Student: What is the starting design, and how does it sit?
The target is a DUF2846 domain-containing protein from Cytophagales: MKAHVFLPALLLGRWAEVPPPLQDAPAHLVIYRQREFNGSAYAIRINGQKLGVLLPNRYLQLDLPPGRVKVESVRDYFSEKQTVQLEAQPGRTYYFKAVEDIDFLTRTLLLAPVSEAQGQRELQGIKPAPASRSAR
The binder is a nanobody: QVQLVESGGGLVQPGGSLRLSCAASRSIAGIYPTGWYRQAPGKERESVASHLRFGFTNYADSVKGRFTISRDNAKNTVYLQMNSLKPEDTAVYYCTTFDVNSRRRSWGQGTQVTVSS

Here is the predicted structure of the unmutated complex.
Amino acid sequence: MKAHVFLPALLLGRWAEVPPPLQDAPAHLVIYRQREFNGSAYAIRINGQKLGVLLPNRYLQLDLPPGRVKVESVRDYFSEKQTVQLEAQPGRTYYFKAVEDIDFLTRTLLLAPVSEAQGQRELQGIKPAPASRSAR
Amino acid sequence: QVQLVESGGGLVQPGGSLRLSCAASRSIAGIYPTGWYRQAPGKERESVASHLRFGFTNYADSVKGRFTISRDNAKNTVYLQMNSLKPEDTAVYYCTTFDVNSRRRSWGQGTQVTVSS
């Protein structure tokens, strides 16, 4: 690990004693869903904003600043949603396996954290989802 | 198929504590999430706590700071430590597991927790 010294602003008391942020490397978030017959579509929201709709055999990917992240999956207005919160670390990749959880009276899309090795292996052959194109 | 058996429920005074245990019929080391739901009479079943793996846990807002989920893979057991219990915590508590590979959820039969003076 090399020392990270950046001087983003010239302030008198700051330039001598406080190094600039070492890295603003984004965190990488991958949400993937394997093939399923008759799987419902689910909206994926990141910090309240819709990233896209996740269908079977699709993945969504987002680079985001380090810090608190809330990931939600929701089928429709009347459905129970699933939520995961994390403190995203710079440069780290987080894999979430999305699996439809169909139980008696409910249908939700579970967001299960998996290892990088499992995520990379299972992502092979899965295609990117059509993301919401409202903002890049 | 995983069979789940809850224990540790009962009658307790407000402010008291209970520890629920959920014994699994086989290894749950690779089965995530595991967790607890509850259902009070006339209310919808709600998630209480879940253990998602790799240090990820979730709690309902109503139980944060009072309840703690933990898991002992060597004993194939999931625990719910419930402290500072309130009358609104009265419910049947269900242990649950979800196997993301088989897409199957298993439920225990439930254990009654009653918080009353």

Tutor: All structures and binding effects here are model predictions, not experimental findings. Numbering is sequential along each chain, without an antibody scheme.

The nanobody lies mostly against the target's strands. In CDR2, Leu52, Phe54 and Phe56 gather around target Pro113, while Asn58 hydrogen-bonds to the target backbone. CDR1's Pro33 rests on target Leu110. CDR3 covers target Val99 and forms salt bridges to target Glu36 and Asp101.

Student: Take L52V, F54Y and F98G. Leu52 touches target Val84 and Pro113, Phe54 target Pro113 through Ser115, and Phe98 target Val99, Asp101 and Leu110. Does predicted binding improve?

Tutor: No, it declines sharply, and no reliable pose emerges. Shrinking two hydrophobic side chains probably removes packing, though the mutations' effects cannot be separated.

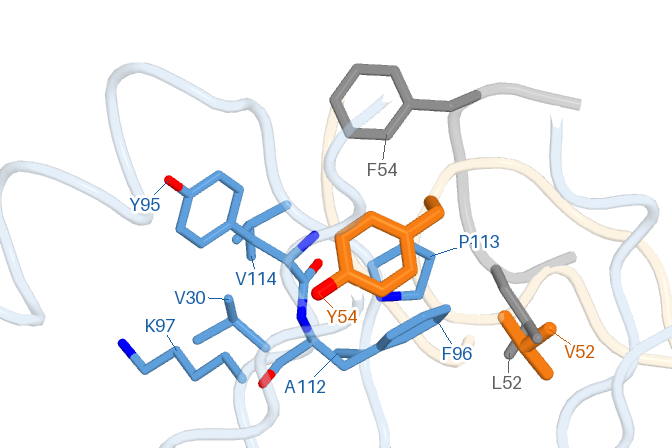
F54Y and L52V overlaid on the earlier pose near target Pro113 and Val114, with old side chains gray, new ones orange and target residues blue. Each close-up shows one of several predicted models, with close polar atoms joined by dashes; the text goes by what most predictions agree on, which may be fewer bonds.

Student: In CDR3, Asp99 has no lasting contact and Val100 touches target Val99. Does D99H with V100I outperform the baseline, the best design so far?

Tutor: No, predicted performance is on par, so the baseline stays. His99 makes no stable contact, and Ile100 meets the same valine, apparently adding little. Phe56 loses target Val84.

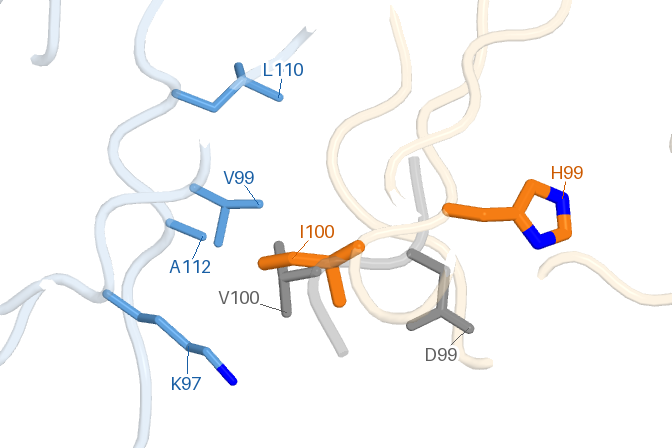
V100I and D99H near target Val99 and Ala112.

Student: Arg53 grazes target Pro113 and Gln118, and Arg105 pairs with target Asp101. Would R53H with R105A give me a better binder?

Tutor: No, a much worse one is predicted, with no dependable pose. Alanine cannot form that salt bridge, a plausible cause, although histidine may contribute.

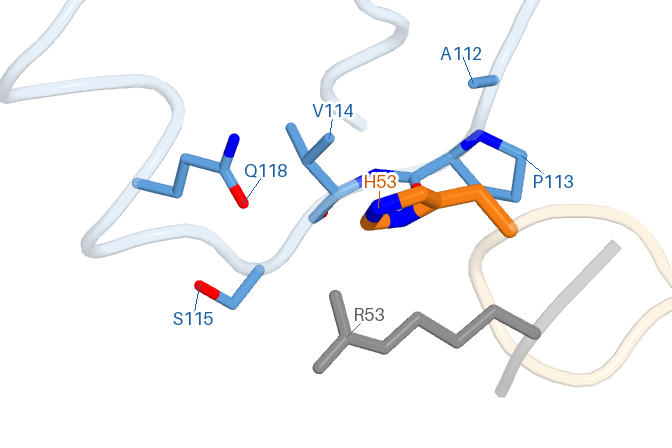
R53H overlaid on the earlier pose near target Pro113 and Gln118.

Student: Next come V100I and R103P. Both old residues touch target Val99, and Arg103 also forms the Glu36 salt bridge. Is affinity likely to rise or fall?

Tutor: It is predicted to rise, making this the baseline. Ile100 adds target Ala112, Pro103 keeps only Val99, and binder Asn101 gains a hydrogen bond to target Gln118. Proline may set the loop's shape well enough to offset the lost bridge, a lost Phe56 contact with target Val84, and binder Lys64 nearing like-charged target Arg68.

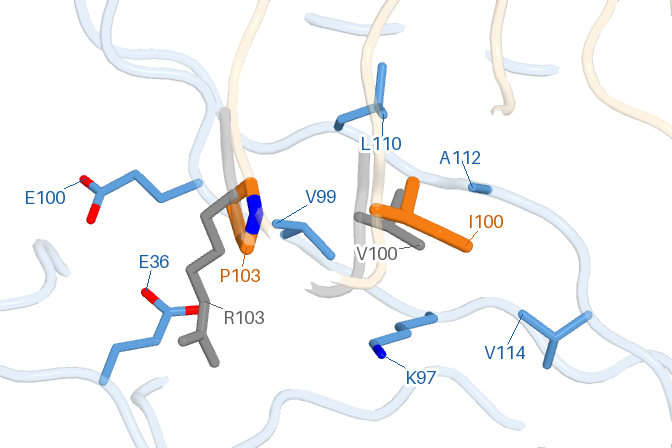
V100I and R103P near target Glu36, Val99 and Ala112.

Student: Pro33 sits against target Leu110, and Pro103 against target Val99. Should P33T with P103R count as gaining binding?

Tutor: No, the predicted loss is large. Arg103 restores the Glu36 bridge, but Thr33 hardly reaches Leu110. Phe56 loses target Tyr94, and Asn101 its Gln118 bond. Both prolines may help shape their loops.

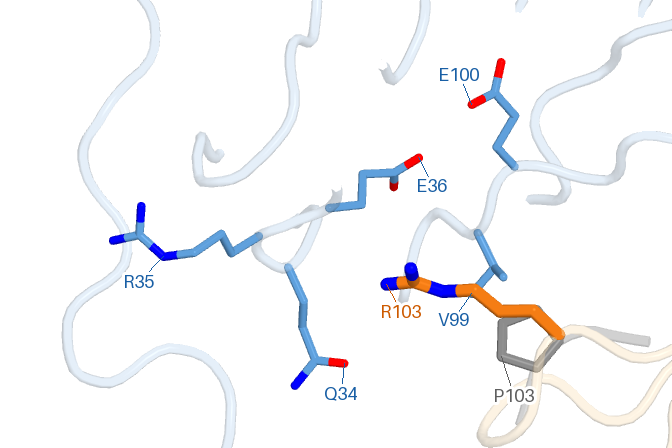
P103R near target Glu36 and Val99.

Student: Ile31 has no stable contact, Asn58 bonds to target Thr83's backbone, and Phe98 covers target Val99, Asp101 and Leu110. Would I31A, N58Y and F98R bind better or worse?

Tutor: Far worse in the prediction, with no trustworthy pose. Tyrosine may be too bulky for asparagine's backbone bond, and arginine puts charge against two hydrophobic side chains.

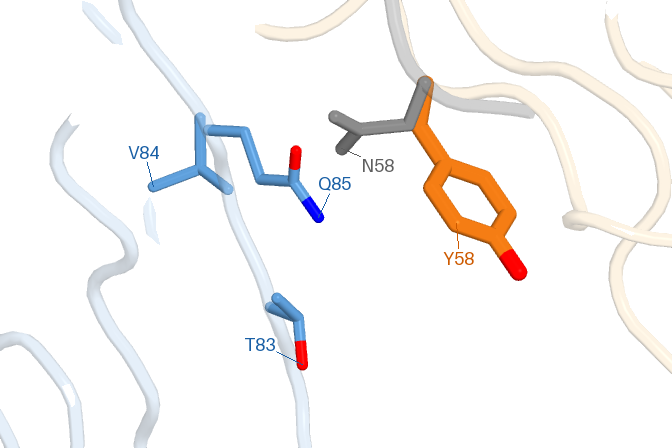
N58Y overlaid on the earlier pose near target Thr83.

Student: With just N58Y and F98R, replacing those same contacts, does predicted binding improve on the baseline?

Tutor: No, it again collapses without a settled pose. The loss therefore does not require I31A, but either remaining mutation could be responsible.

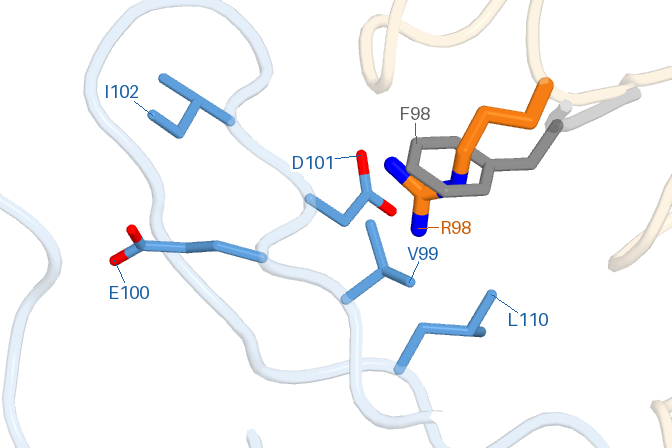
F98R overlaid on the earlier pose near target Val99, Asp101 and Leu110.

Student: R53H and F98L replace Arg53's glancing contacts and Phe98's three-residue patch. Does this variant outperform the baseline?

Tutor: No, it is predicted to underperform badly. His53 only brushes target Pro113, while Leu98 keeps target Asp101 but loses Val99 and Leu110. Hydrophobicity may be insufficient without the ring's reach, though R53H clouds that inference.

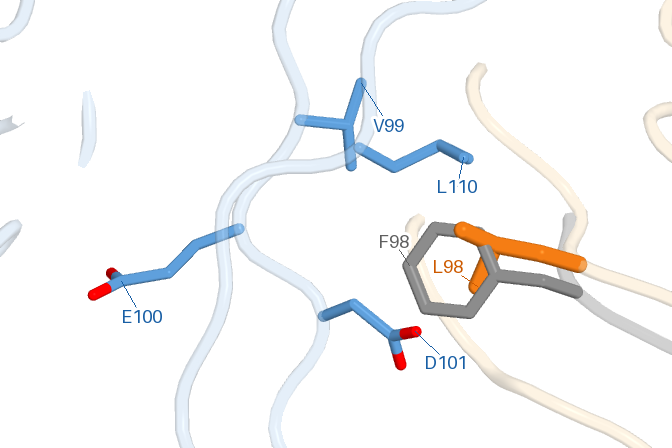
F98L near target Val99, Asp101 and Leu110.

Student: Phe56 nestles among target Leu86, Tyr94, Phe96 and Pro113, and Asn58 holds target Thr83's backbone. Would F56V with N58K make a better binder?

Tutor: No, the model expects a much worse one and cannot place it confidently. Valine probably underfills that hydrophobic patch, and lysine may suit the backbone bond poorly.

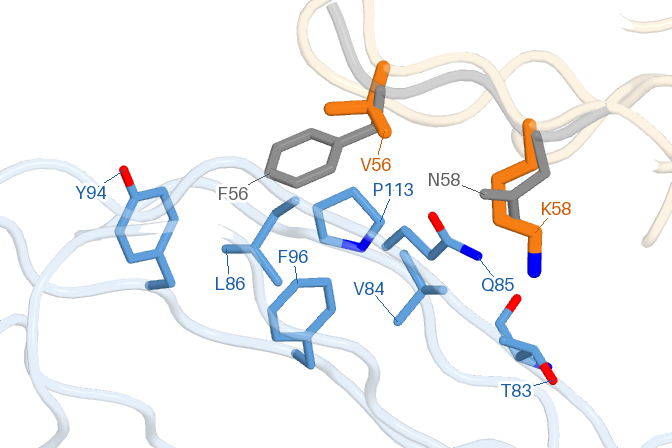
F56V and N58K overlaid on the earlier pose near target Thr83, Leu86 and Phe96.

Student: N58S and F98Y alter the Thr83 bond and the ring over target Val99, Asp101 and Leu110. Is affinity likely to rise or fall?

Tutor: It is predicted to fall. Ser58 keeps the bond, and Tyr98 keeps Val99 and Leu110 but loses Asp101. Ile100 gains target Lys97, while Pro33 leaves Leu110. The added hydroxyl may shift the packing, though serine could also matter.

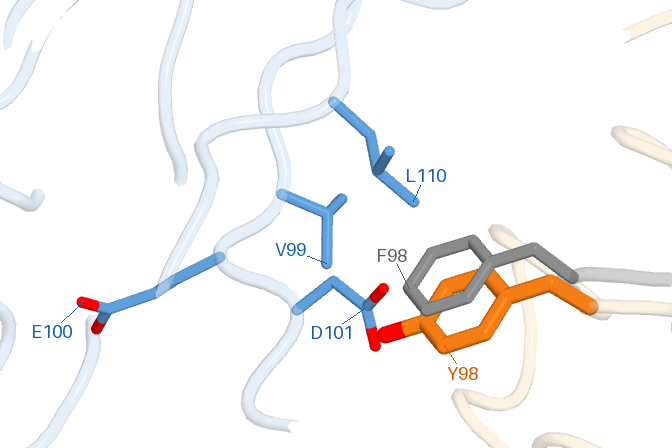
F98Y near target Val99, Asp101 and Leu110.

Student: CDR1's Ile31 and Thr34 lack lasting contacts, and Pro103 touches target Val99. Do I31N, T34V and P103G together gain binding?

Tutor: Yes, a gain is predicted, and all three join the baseline. Asn31 hydrogen-bonds to target Gln118 in place of Asn101, Val34 makes no stable contact, and Gly103 skims target Val99 and Glu100. Phe56 regains target Val84, Ile100 trades target Val99 for Lys97, and Lys64's like-charge encounter disappears. The new bond and a more flexible CDR3 may both help.

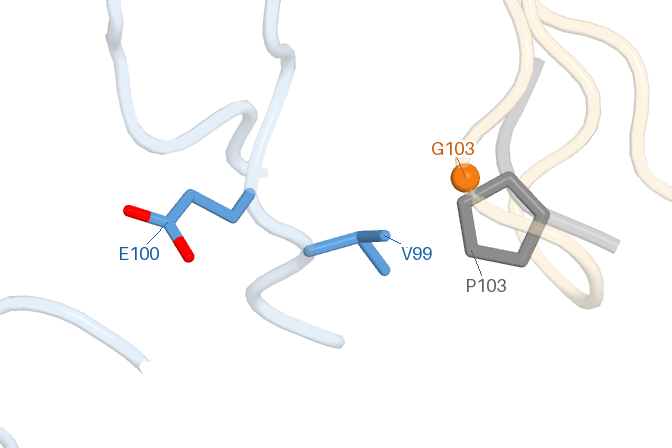
P103G near target Val99 and Glu100.

Student: Phe98 still covers its patch, and Ile100 now touches target Lys97 and Ala112. Would F98N with I100V bind better or worse?

Tutor: Much worse by prediction, with no reliable pose. Valine served at position 100 initially, so I suspect the small, polar replacement for the ring more.

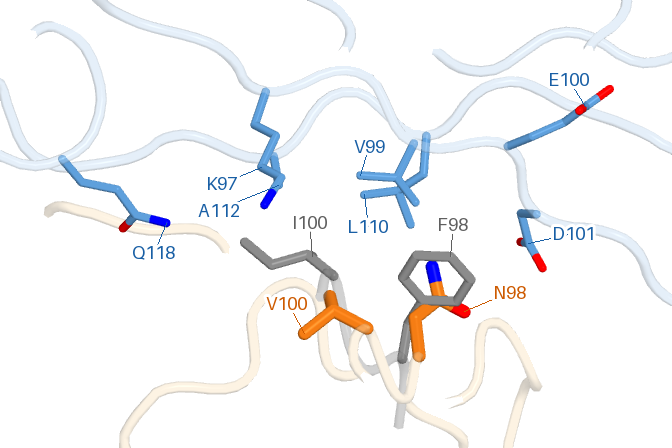
F98N and I100V overlaid on the earlier pose near target Lys97, Val99 and Leu110.

Student: Pro33 now only grazes target Leu110 and Ala112, while Arg105 pairs with target Asp101. Do P33F and R105M improve predicted binding?

Tutor: No, it drops steeply, leaving the pose uncertain. Methionine offers length without charge, and phenylalanine may crowd proline's space.

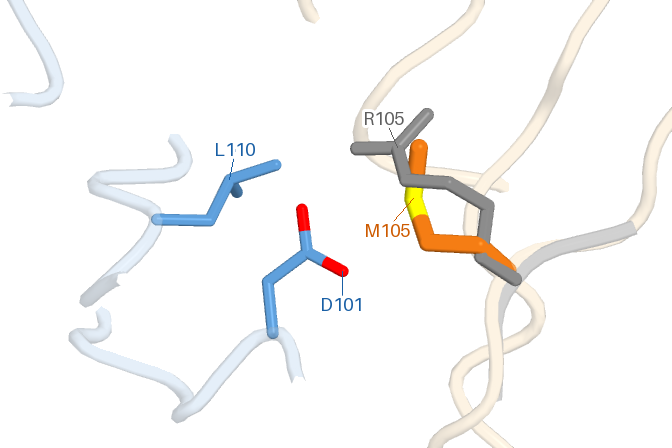
R105M overlaid on the earlier pose near target Asp101.

Student: Asn31 bonds to target Gln118, and Arg105 to target Asp101. Does N31Q with R105K outperform the baseline?

Tutor: No, it falls far short in the prediction. Lys105 bridges both target Asp101 and Asp103, but Gln31 loses steady contact and Phe98 leaves Asp101. Binder Asn101 picks up Gln118 again. Preserving amide and charge seems insufficient when their geometry changes.

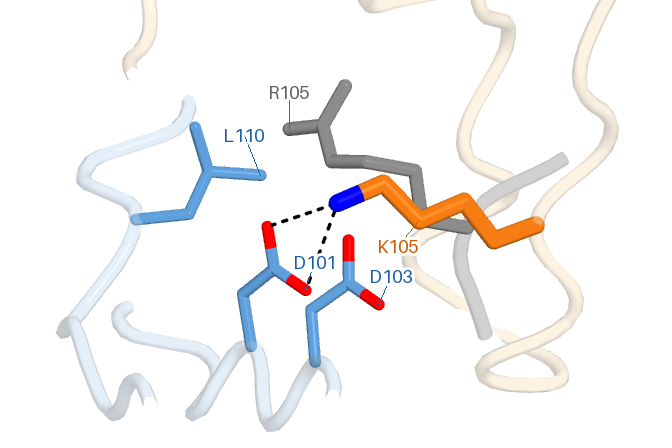
R105K near target Asp101 and Asp103.

Student: Would I100Q with R105N give a better binder? They replace the packing on target Lys97 and Ala112, and the Asp101 bridge.

Tutor: No, a far worse one is expected, with no credible pose. Neutral amides probably supply neither the hydrophobic packing nor the charge pairing.

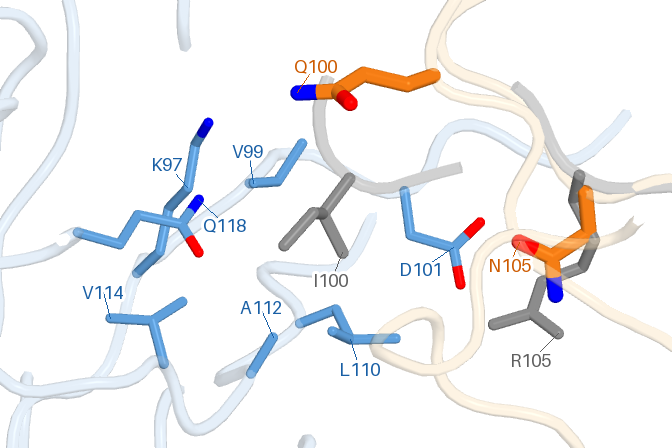
I100Q and R105N overlaid on the earlier pose near target Lys97, Asp101 and Ala112.

Student: Val34 has no lasting contact, and Gly103 skims target Val99 and Glu100. Are V34A and G103A likely to raise or lower affinity?

Tutor: A large drop is predicted. Both alanines behave like their predecessors at the interface, yet Asn31 loses its Gln118 bond. Direct contacts explain little, so altered loop shape or support is possible.

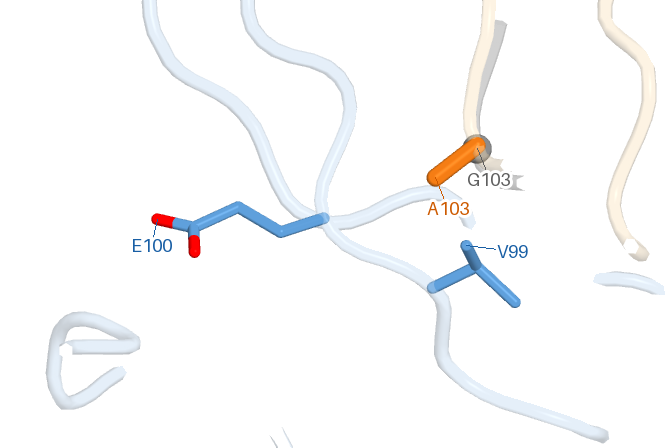
G103A near target Val99 and Glu100.

Student: Leu52 rests on target Pro113, and Phe56 on target Val84, Leu86, Phe96 and Pro113. Does L52D with F56Y gain binding?

Tutor: No, predicted binding falls heavily, and no clear pose remains. Burying a charge and a hydroxyl against this hydrophobic surface is probably costly.

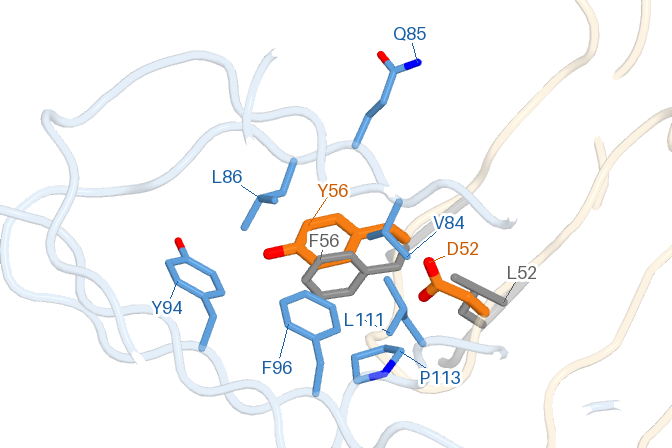
L52D and F56Y overlaid on the earlier pose near target Leu86, Phe96 and Pro113.

Student: Arg53 now hydrogen-bonds to target Pro113's backbone, while Ser102 has no stable contact. Would R53G with S102T bind better or worse?

Tutor: Better, according to the prediction, so both are kept. Gly53 only brushes Pro113, and Thr102 makes no lasting contact. The contacts do not explain the gain, though glycine might let CDR2 settle more comfortably.

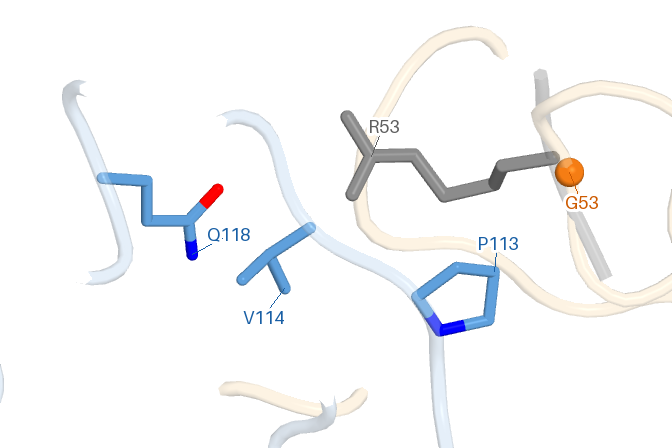
R53G near target Pro113, Val114 and Gln118.

Student: Which design is best overall?

Tutor: That last variant, carrying I31N, T34V, R53G, V100I, S102T and R103G. It is predicted to bind far better than the start, with a confidently modelled interface.
Its sequence is: QVQLVESGGGLVQPGGSLRLSCAASRSIAGNYPVGWYRQAPGKERESVASHLGFGFTNYADSVKGRFTISRDNAKNTVYLQMNSLKPEDTAVYYCTTFDINTGRRSWGQGTQVTVSS

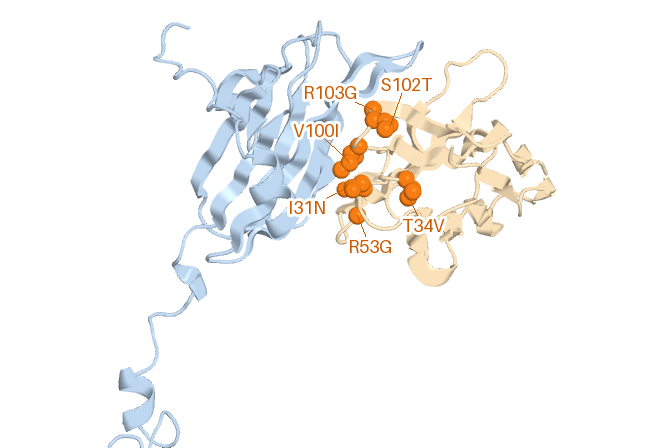
The final complex, with the target pale blue, the binder pale orange and side chains that differ from the start as orange spheres.

Student: What does this target want from a binder?

Tutor: The predictions favor hydrophobic packing on two patches. Binder Leu52, Phe54 and Phe56 surround target Pro113, with Phe56 reaching Val84, Leu86 and Phe96. Binder Phe98 covers target Val99, Asp101 and Leu110, with Pro33 alongside and Ile100 on target Lys97 and Ala112.

Around these, they favor arginine at 105 for target Asp101, and short amides at 31, 58 and 101 for target Gln118, Thr83's backbone and Lys97. Glycine suits 53 and 103, and the Glu36 bridge appears dispensable.

They argue against smaller or more polar replacements for the packing residues, and against losing Pro33 or Arg105. Because the mutations came in groups, these preferences for individual positions remain inferences.